The target was pyridoxamine 5'-phosphate oxidase from Palleronia aestuarii.

Target sequence: MDAVDDAAHPWRSPVLATTGLDGGAEARLVVLREACRDRAVIGAQTDLASPKVAELRAEPRATFLFWDPQTQVQLRARVDMKVIAGTELNAVWAAMPEVARLNYGNRPAPGTPIETPEDHDRTADRERFAVLTGHVVSLDVVDLSLDPHLRAVFDRGDGFQGKWLAP

Starting minibinder sequence: MSDPSPDVRLARLRALLFGPPPTAEEMERAERVAAEDPAEGRIILAAYLMRASAARALGEDVSPQEARLIRQAERAGVPPEEIERLTR

This is the structural model for those sequences.
């Protein structure tokens, strides 16, 4: 299920759930940039100054939630997240369309209070560009299109062999 | 088509999530990755064994791919018990 190259695919923009710095749950949509089956890796790109980066550095365990309303399939991927930044990303940054680079470097930083909705500038700042690489620990699939509903989990600990769960 | 067993249905989900058996080119690339980064290589090779196992459960003959992948996984340091689970 590779949704990376299809902007309209419902799994293109999964929810990323993290542990907040105060211990509460945090979640937001992110854009999927990589889904590598052979490495069991899910990748997203973000602004290094974004609050989610600090959260993931403090607690790297996170969950990607994918929902496809047309097929009625939910996929939850539990991951161990790594934040990658710095010069090793130069090639990825250079290959990026110029308008997409404007997503990384907004001023002020994401989440900063502003007086009016217009009090911010999109700027491209390579130093703000980060890659989130999620190494999959488990995949929990729910298929609501079937009667009865189907649920299975595939854990790394048992070699991703899978087992049925009550939905 | 006959009603699939629970094991066949689970194998179908595995194939959907992890994809078809790796090509020779993919297996060669995994070997190079494992030589340079053994931890990453072990992850990739475990995934490839799962892909082959899923295809075998669905009736495909993947014996050559599986034999090669087992040797690659052993060289990369995948634990024998994990290899056994992945090839079951």
């Amino acid at each position: 299920m590779d949704a990376v190259d299809d902007a309209a695919h419902p799994w293109r923009s999964p929810v990323l759930a993290t542990t907040g710095l105060d211990g509460g749950a945090e979640a937001r949509l992110v854009v999927l940039r990589e889904a590598c089956r052979d490495r069991a890796v899910i990748g997203a790109q973000t602004d290094l100054a974004s609050p989610k980066v600090a959260e993931l550095r403090a607690e790297p365990r996170a969950t990607f939630l994918f929902w496809d309303p047309q097929t009625q399939v939910q996929l939850r991927a539990r991951v161990d997240m790594k934040v990658i930044a710095g010069t090793e990303l130069n090639a990825v940054w250079a290959a990026m369309p110029e308008v997409a680079r404007l997503n990384y470097g907004n001023r002020p930083a994401p989440g900063t209070p502003i007086e009016t909705p217009e009090d911010h500038d999109r700027t491209a700042d390579r130093e703000r560009f980060a890659v989130l690489t999620g190494h999959v620990v488990s995949l929990d699939v729910v298929d609501l299109s079937l009667d009865p509903h189907l649920r299975a989990v595939f854990d790394r600990g048992d070699g991703f062999q899978g087992k049925w769960l009550a939905p | 088509m006959s009603d699939p067993s629970p094991d066949v249905r689970l194998a179908r989900l595995r194939a959907l999530l992890f994809g078809p058996p790796p090509t020779a080119e993919e297996m060669e690339r995994a070997e190079r990755v494992a030589a340079e980064d053994p931890a990453e290589g072990r992850i990739i090779l475990a995934a490839y064994l799962m892909r082959a196992s899923a295809a075998r459960a669905l009736g495909e003959d993947v014996s050559p791919q599986e034999a090669r992948l087992i040797r690659q996984a052993e060289r990369a340091g995948v634990p024998p018990e994990e290899i056994e689970r992945l090839t079951r």

Every structure and binding effect here came from computation, and none was measured.

## Design 1: L16R

We began with L16R, in the binder's first helix, and it ranked higher than the starting sequence. The starting binder could not be placed reliably on the target, so we had no old contacts to compare. The new arginine only grazed the target's R37, which hardly explained the gain. This design became our baseline, the best so far and the one on which the next mutation was built.

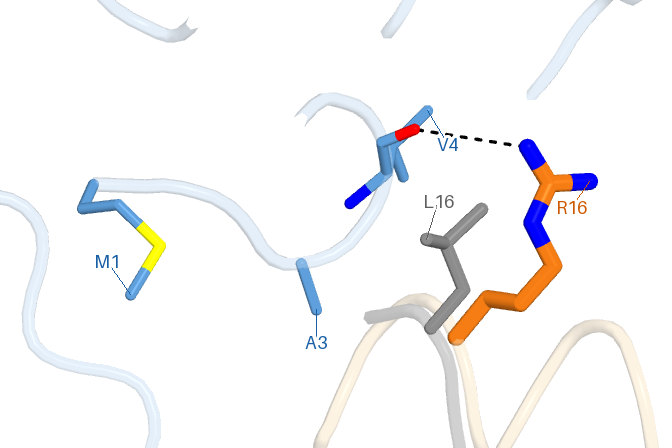
L16R near target M1, A3 and V4, with the old side chain in gray, the new one in orange and the target's residues in blue. Each close-up shows one of several predicted models, with close polar atoms joined by dashes; the text follows the consensus of the predictions, so the two can differ.

## Design 2: I43E

Moving to helix 3, I43E left the ranking about where it was. The isoleucine had rested against the target's R39, while the glutamate made only glancing contact with target D38, H135 and R156. An acid could in principle pair with that arginine, but no salt bridge formed in this model. The baseline kept its isoleucine.

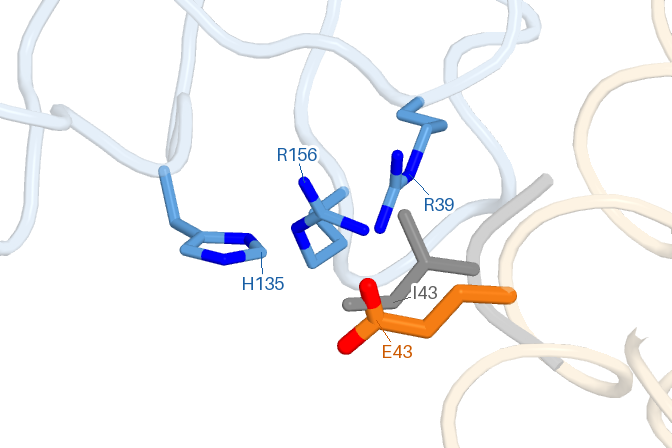
I43E with target R39, H135 and R156.

## Design 3: L17K/F18A

The double mutation L17K/F18A, back in helix 1, was predicted to impair binding severely. In the baseline, L17 lay against target V141 and F154, and F18 against target L139, F154 and F160. Notice that these are all hydrophobic strand and loop residues. With a charge at one binder position and only a methyl group at the other, the binder no longer had a dependable placement. Losing that nonpolar fit was the likely cause, though we could not divide the blame between the mutations. Both were dropped.

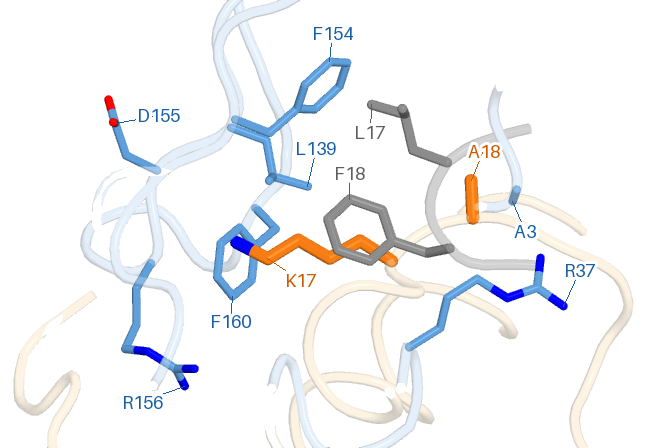
L17K/F18A laid onto the earlier design's pose, with target residues including L139, F154 and F160.

## Design 4: M50I/R51H

With M50I/R51H, in helix 3, predicted binding was essentially unchanged. Isoleucine leaned on the target's F160, as methionine had. At position 51, the salt bridge to target D38 gave way to a histidine that lay against target R37 and hydrogen-bonded to its backbone.

Elsewhere, the binder's R29 gained a salt bridge to D38, while its E26 paired with R37 and its P20 backbone hydrogen-bonded to that same arginine. These gains may have offset the lost bridge. We stayed with the baseline.

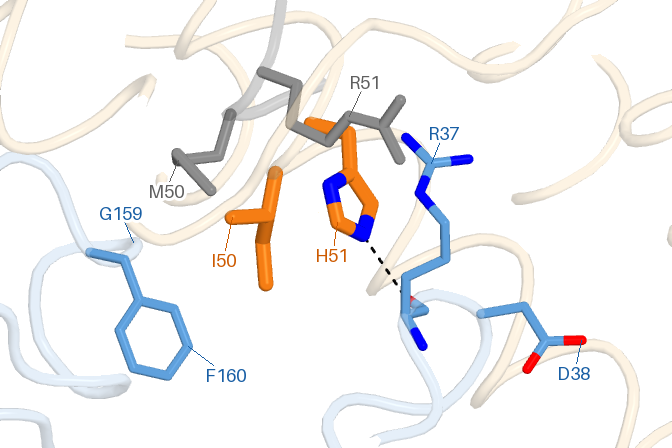
M50I/R51H with target R37, D38, G159 and F160.

## Design 5: F18K/M50W

Next came F18K/M50W, which ranked far lower. Both original residues had touched the target's F160, and F18 had also reached target L139 and F154. After the change, no reliable bound arrangement emerged. Lysine was probably a poor match for that hydrophobic patch, and tryptophan may have been too bulky. This was another large loss involving F18, but again it had not been changed alone. Neither mutation was kept.

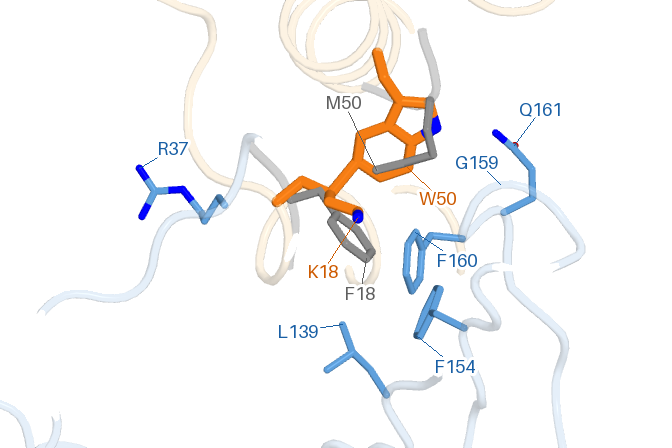
F18K/M50W with target residues including L139, F154 and F160.

## Design 6: E40D/R85V

E40D/R85V, in helices 3 and 5, was predicted to bind more tightly. The shorter acid at position 40 preserved the salt bridge to target R39. R85 had hydrogen-bonded to the backbone of target G157 and, through its own backbone, to target Q161, whereas valine merely brushed target D158 and Q161. The binder's M50 also lost contact with target F160.

So the design improved while shedding interactions, and the contacts did not tell us why, or which mutation mattered. Both entered the baseline.

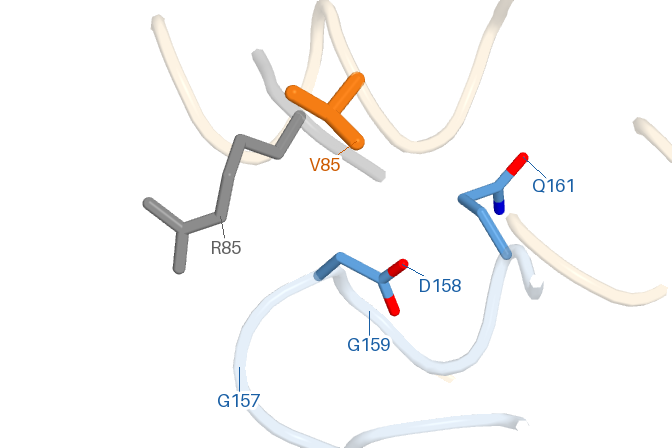
R85V with target G157, D158, G159 and Q161.

## Design 7: A47N

A47N, in helix 3, was predicted to improve binding. Alanine had simply sat against the target's D38, but asparagine's amide reached far enough to hydrogen-bond to that residue's backbone. A modest polar side chain plausibly suited this charged stretch of target helix.

Helix 1 adjusted too. The binder's R14 exchanged its hydrogen bond to the backbone of target Q161 for bonds to the backbone of G159 and F160, and its L17 picked up target L139. The benefit therefore need not have been purely local. We carried N47 forward.

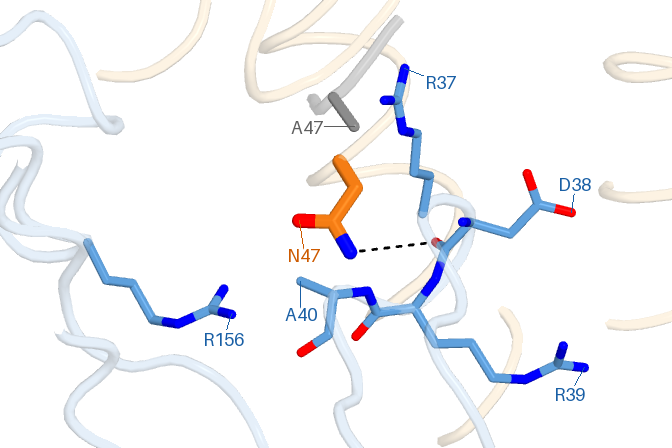
A47N with target R37, D38, R39, A40 and R156.

## Design 8: R9K/I43E

The glutamate returned in R9K/I43E, and the pair ranked higher. In helix 1, lysine lay against the target's W164 just as arginine had. Position 43 gave up its contact with target R39, and this time the glutamate formed a salt bridge with target R156 and nestled against target H135, hydrogen-bonding to it.

The binder's L13 also gained contact with W164, and its L17 with target L75. Its R14 switched back to the Q161 backbone, and its P6 lost a backbone hydrogen bond to W164.

The glutamate's new partners offered an attractive explanation. But I43E alone had been neutral on an earlier baseline, so R9K or the intervening mutations may have mattered as well. The new baseline included both changes.

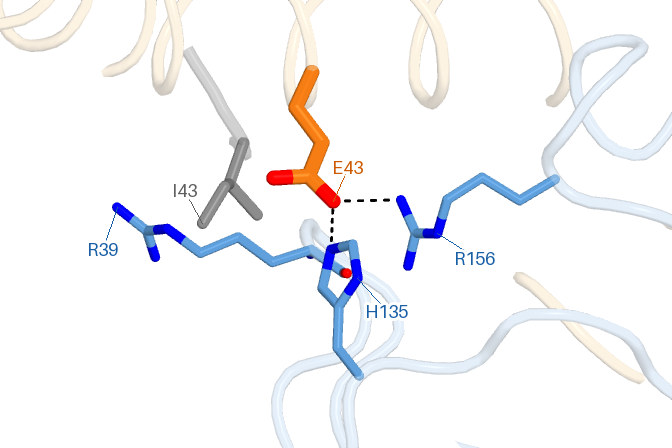
I43E with target R39, H135 and R156.

## Design 9: I44Y

One position along, I44Y was predicted to bind much more weakly. Tyrosine lay against the same target residues as isoleucine, D38 and R39. Farther away, the binder's V85 lost contact with target Q161, and its R51 moved away from the like charge of target R37. None of that clearly accounted for so large a drop. Perhaps the aromatic ring fitted poorly where a compact branched side chain had sat. Isoleucine stayed.

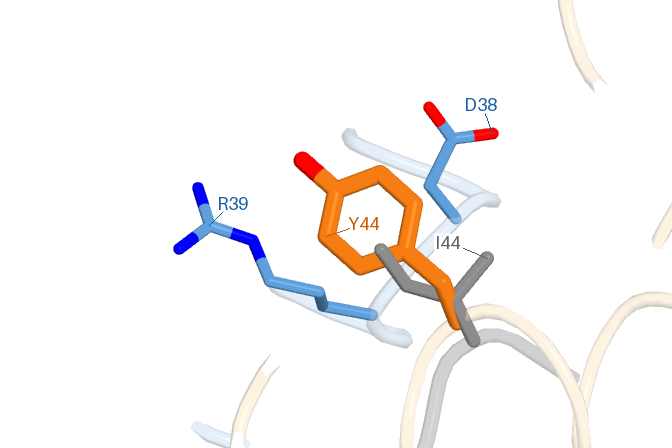
I44Y with target D38 and R39.

## Design 10: R14K

For R14K, in helix 1, the prediction was tighter binding. Like arginine, lysine lay along target F154 and Q161 and hydrogen-bonded to the Q161 backbone. Both side chains offer a nonpolar stem with a charged tip, and the unchanged contacts did not reveal why lysine was preferred. K14 joined the baseline.

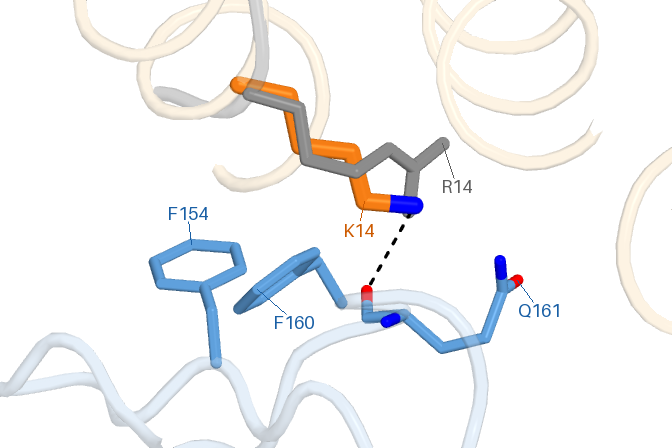
R14K with target F154, F160 and Q161.

## Design 11: L17A

L17A ranked lower. Leucine had fitted against target L75, V141 and F154, while alanine only skimmed target M1, L75, L139 and V141. The binder's neighboring F18 gained contact with F154, but apparently that was not enough. Here we had a single mutation suggesting that position 17 needed enough nonpolar bulk to reach the target's strands. We retained leucine.

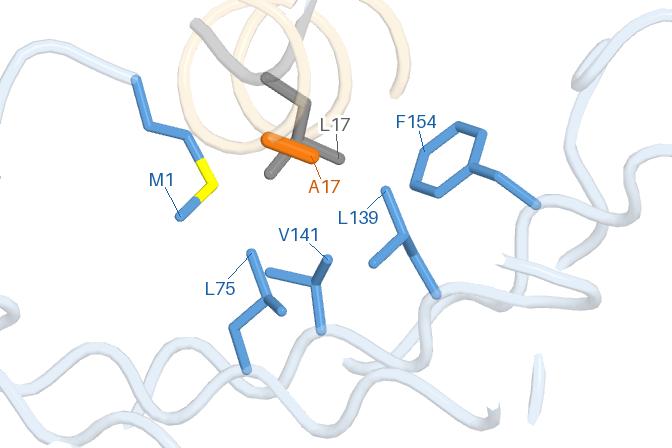
L17A with target M1, L75, L139, V141 and F154.

## Design 12: L17F

At the same position, L17F ranked about level with the baseline. Phenylalanine kept leucine's contacts with target L75 and V141 and traded F154 for L139. The binder's F18 took up F154, and its R51 settled against target R37. Taken with the alanine result, this suggested that the site wanted a sizable hydrophobic residue but gave no extra reward for a ring. L17 remained.

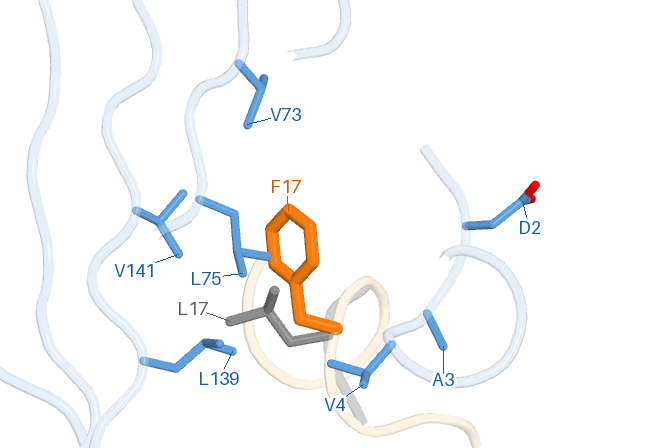
L17F with target residues including L75, L139 and V141.

## Design 13: P20V

In the loop after helix 1, P20V was predicted to impair binding. Proline had only lightly touched the target's R37, and valine made no lasting contact with the target. In helix 5, the binder's L86 also came away from target G159. Since proline restricts the backbone, its value may have lain in shaping the loop more than in touching the target. The mutation was set aside.

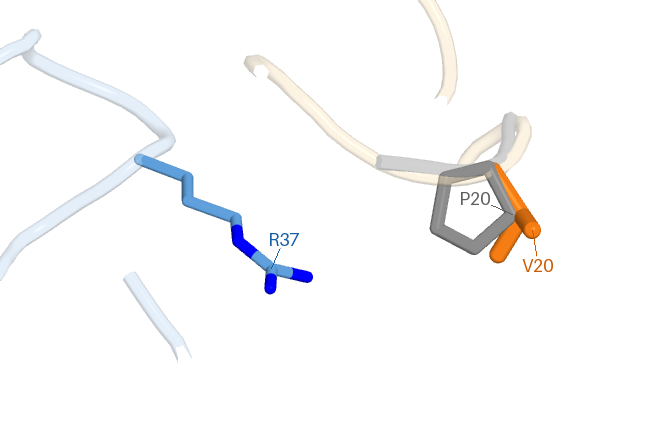
P20V with target R37.

## Design 14: D40S/E43L

D40S/E43L, in helix 3, ranked far below the baseline. D40 had formed a salt bridge with target R39, and serine found no stable partner. E43 had engaged target H135 and R156, and leucine lost both, just grazing target D38.

Removing both acids probably cost the binder its charge match with these arginines. We could not assign the loss to either alone, especially as hydrophobic isoleucine had once served about as well as glutamate at position 43. Both acids stayed.

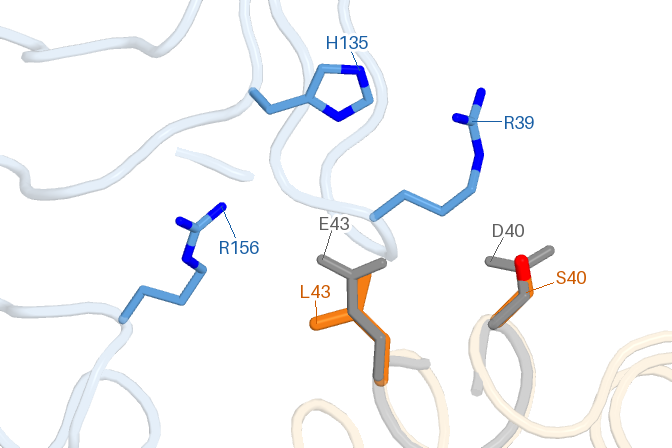
D40S/E43L with target R39, H135 and R156.

## Design 15: L10F

With L10F, in helix 1, the binder was predicted to bind more weakly. Phenylalanine retained leucine's contacts with target F154, G162 and W164 and added K163. However, the binder's E43 lost its hydrogen bond to target H135. The larger ring may have nudged the binder out of position, so touching more of the target brought no advantage. We kept L10.

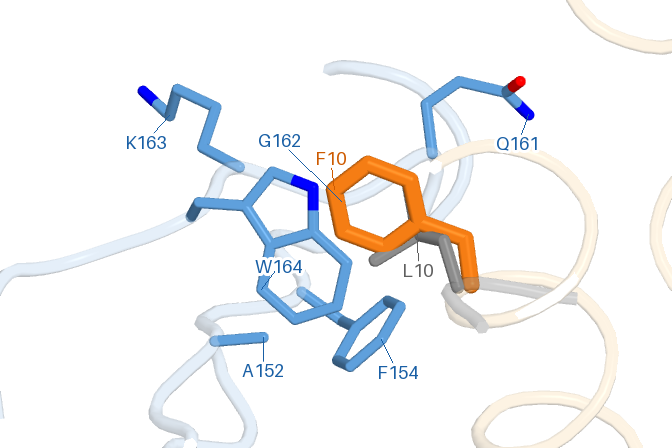
L10F with target residues including F154, G162, K163 and W164.

## Design 16: R16L/N47R

R16L/N47R was predicted to weaken binding sharply. Position 16 was peripheral either way: arginine had brushed target D143, and leucine brushed target V73. N47 by now simply rested against target D38, and arginine kept that contact and extended to target F160 without forming a salt bridge. The binder also lost the hydrogen bond from E43 to target H135 and the contact between L86 and target G159.

The long arginine may have disturbed the fit, but this design also undid the helpful L16R, so either mutation could have been responsible. Neither was adopted.

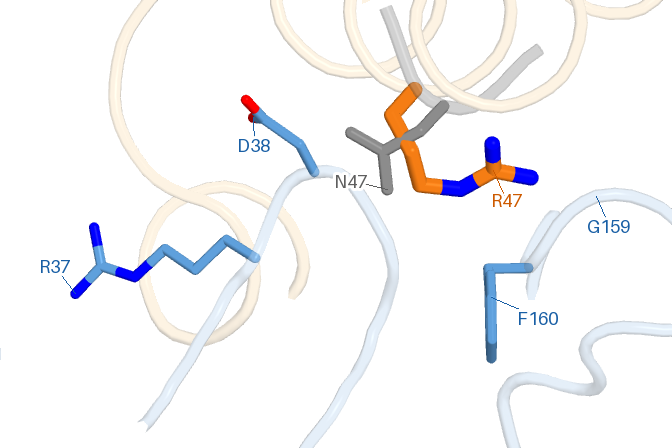
N47R with target R37, D38, G159 and F160.

## What the predictions favored

The best design overall was design 10, carrying R9K/R14K/L16R/E40D/I43E/A47N/R85V. It ranked far higher than the start, and its interface was predicted with confidence.

Final sequence: MSDPSPDVKLARLKARLFGPPPTAEEMERAERVAAEDPADGREILANYLMRASAARALGEDVSPQEARLIRQAERAGVPPEEIEVLTR

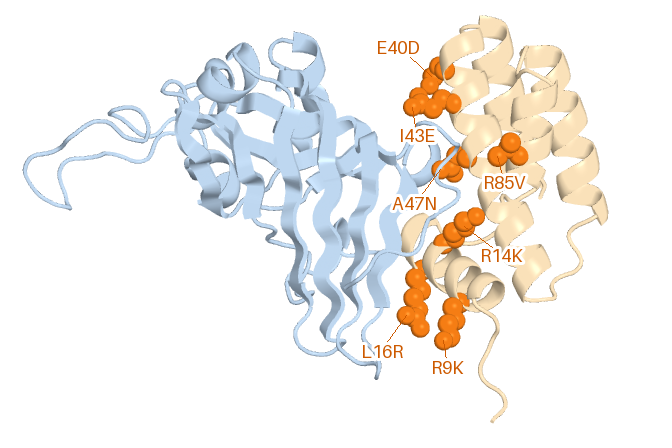
The whole final complex, with the target in pale blue, the binder in pale orange and side chains that differ from the start as orange spheres.

So what did this target want? First, the predictions favored a hydrophobic face on helix 1, with binder L10, L13, L17 and F18 covering target L75, L139, V141, F154, F160 and W164. Leucine was preferred to phenylalanine at position 10, while either served at 17. Lysines at 9 and 14 flanked this face, lying along target W164 and Q161.

Second, they favored matched charges and hydrogen bonds around helix 3. Binder D40 paired with target R39, and E43 with target R156 and H135. Target D38 was met by binder R29, Y48 and R51, with I44 and N47 fitted against it. At the edges, binder V85 and L86 touched the target's loop at Q161 and G159, and the predictions preferred R16 and P20 despite their scant contacts.

The changes to avoid, by these predictions, were shrinking L17, putting an aromatic ring at 10 or 44, replacing the loop proline with valine, and removing both helix 3 acids together. Lysine at 17 or 18 and bulky residues at 47 or 50 also looked risky, though each was tested only alongside another mutation.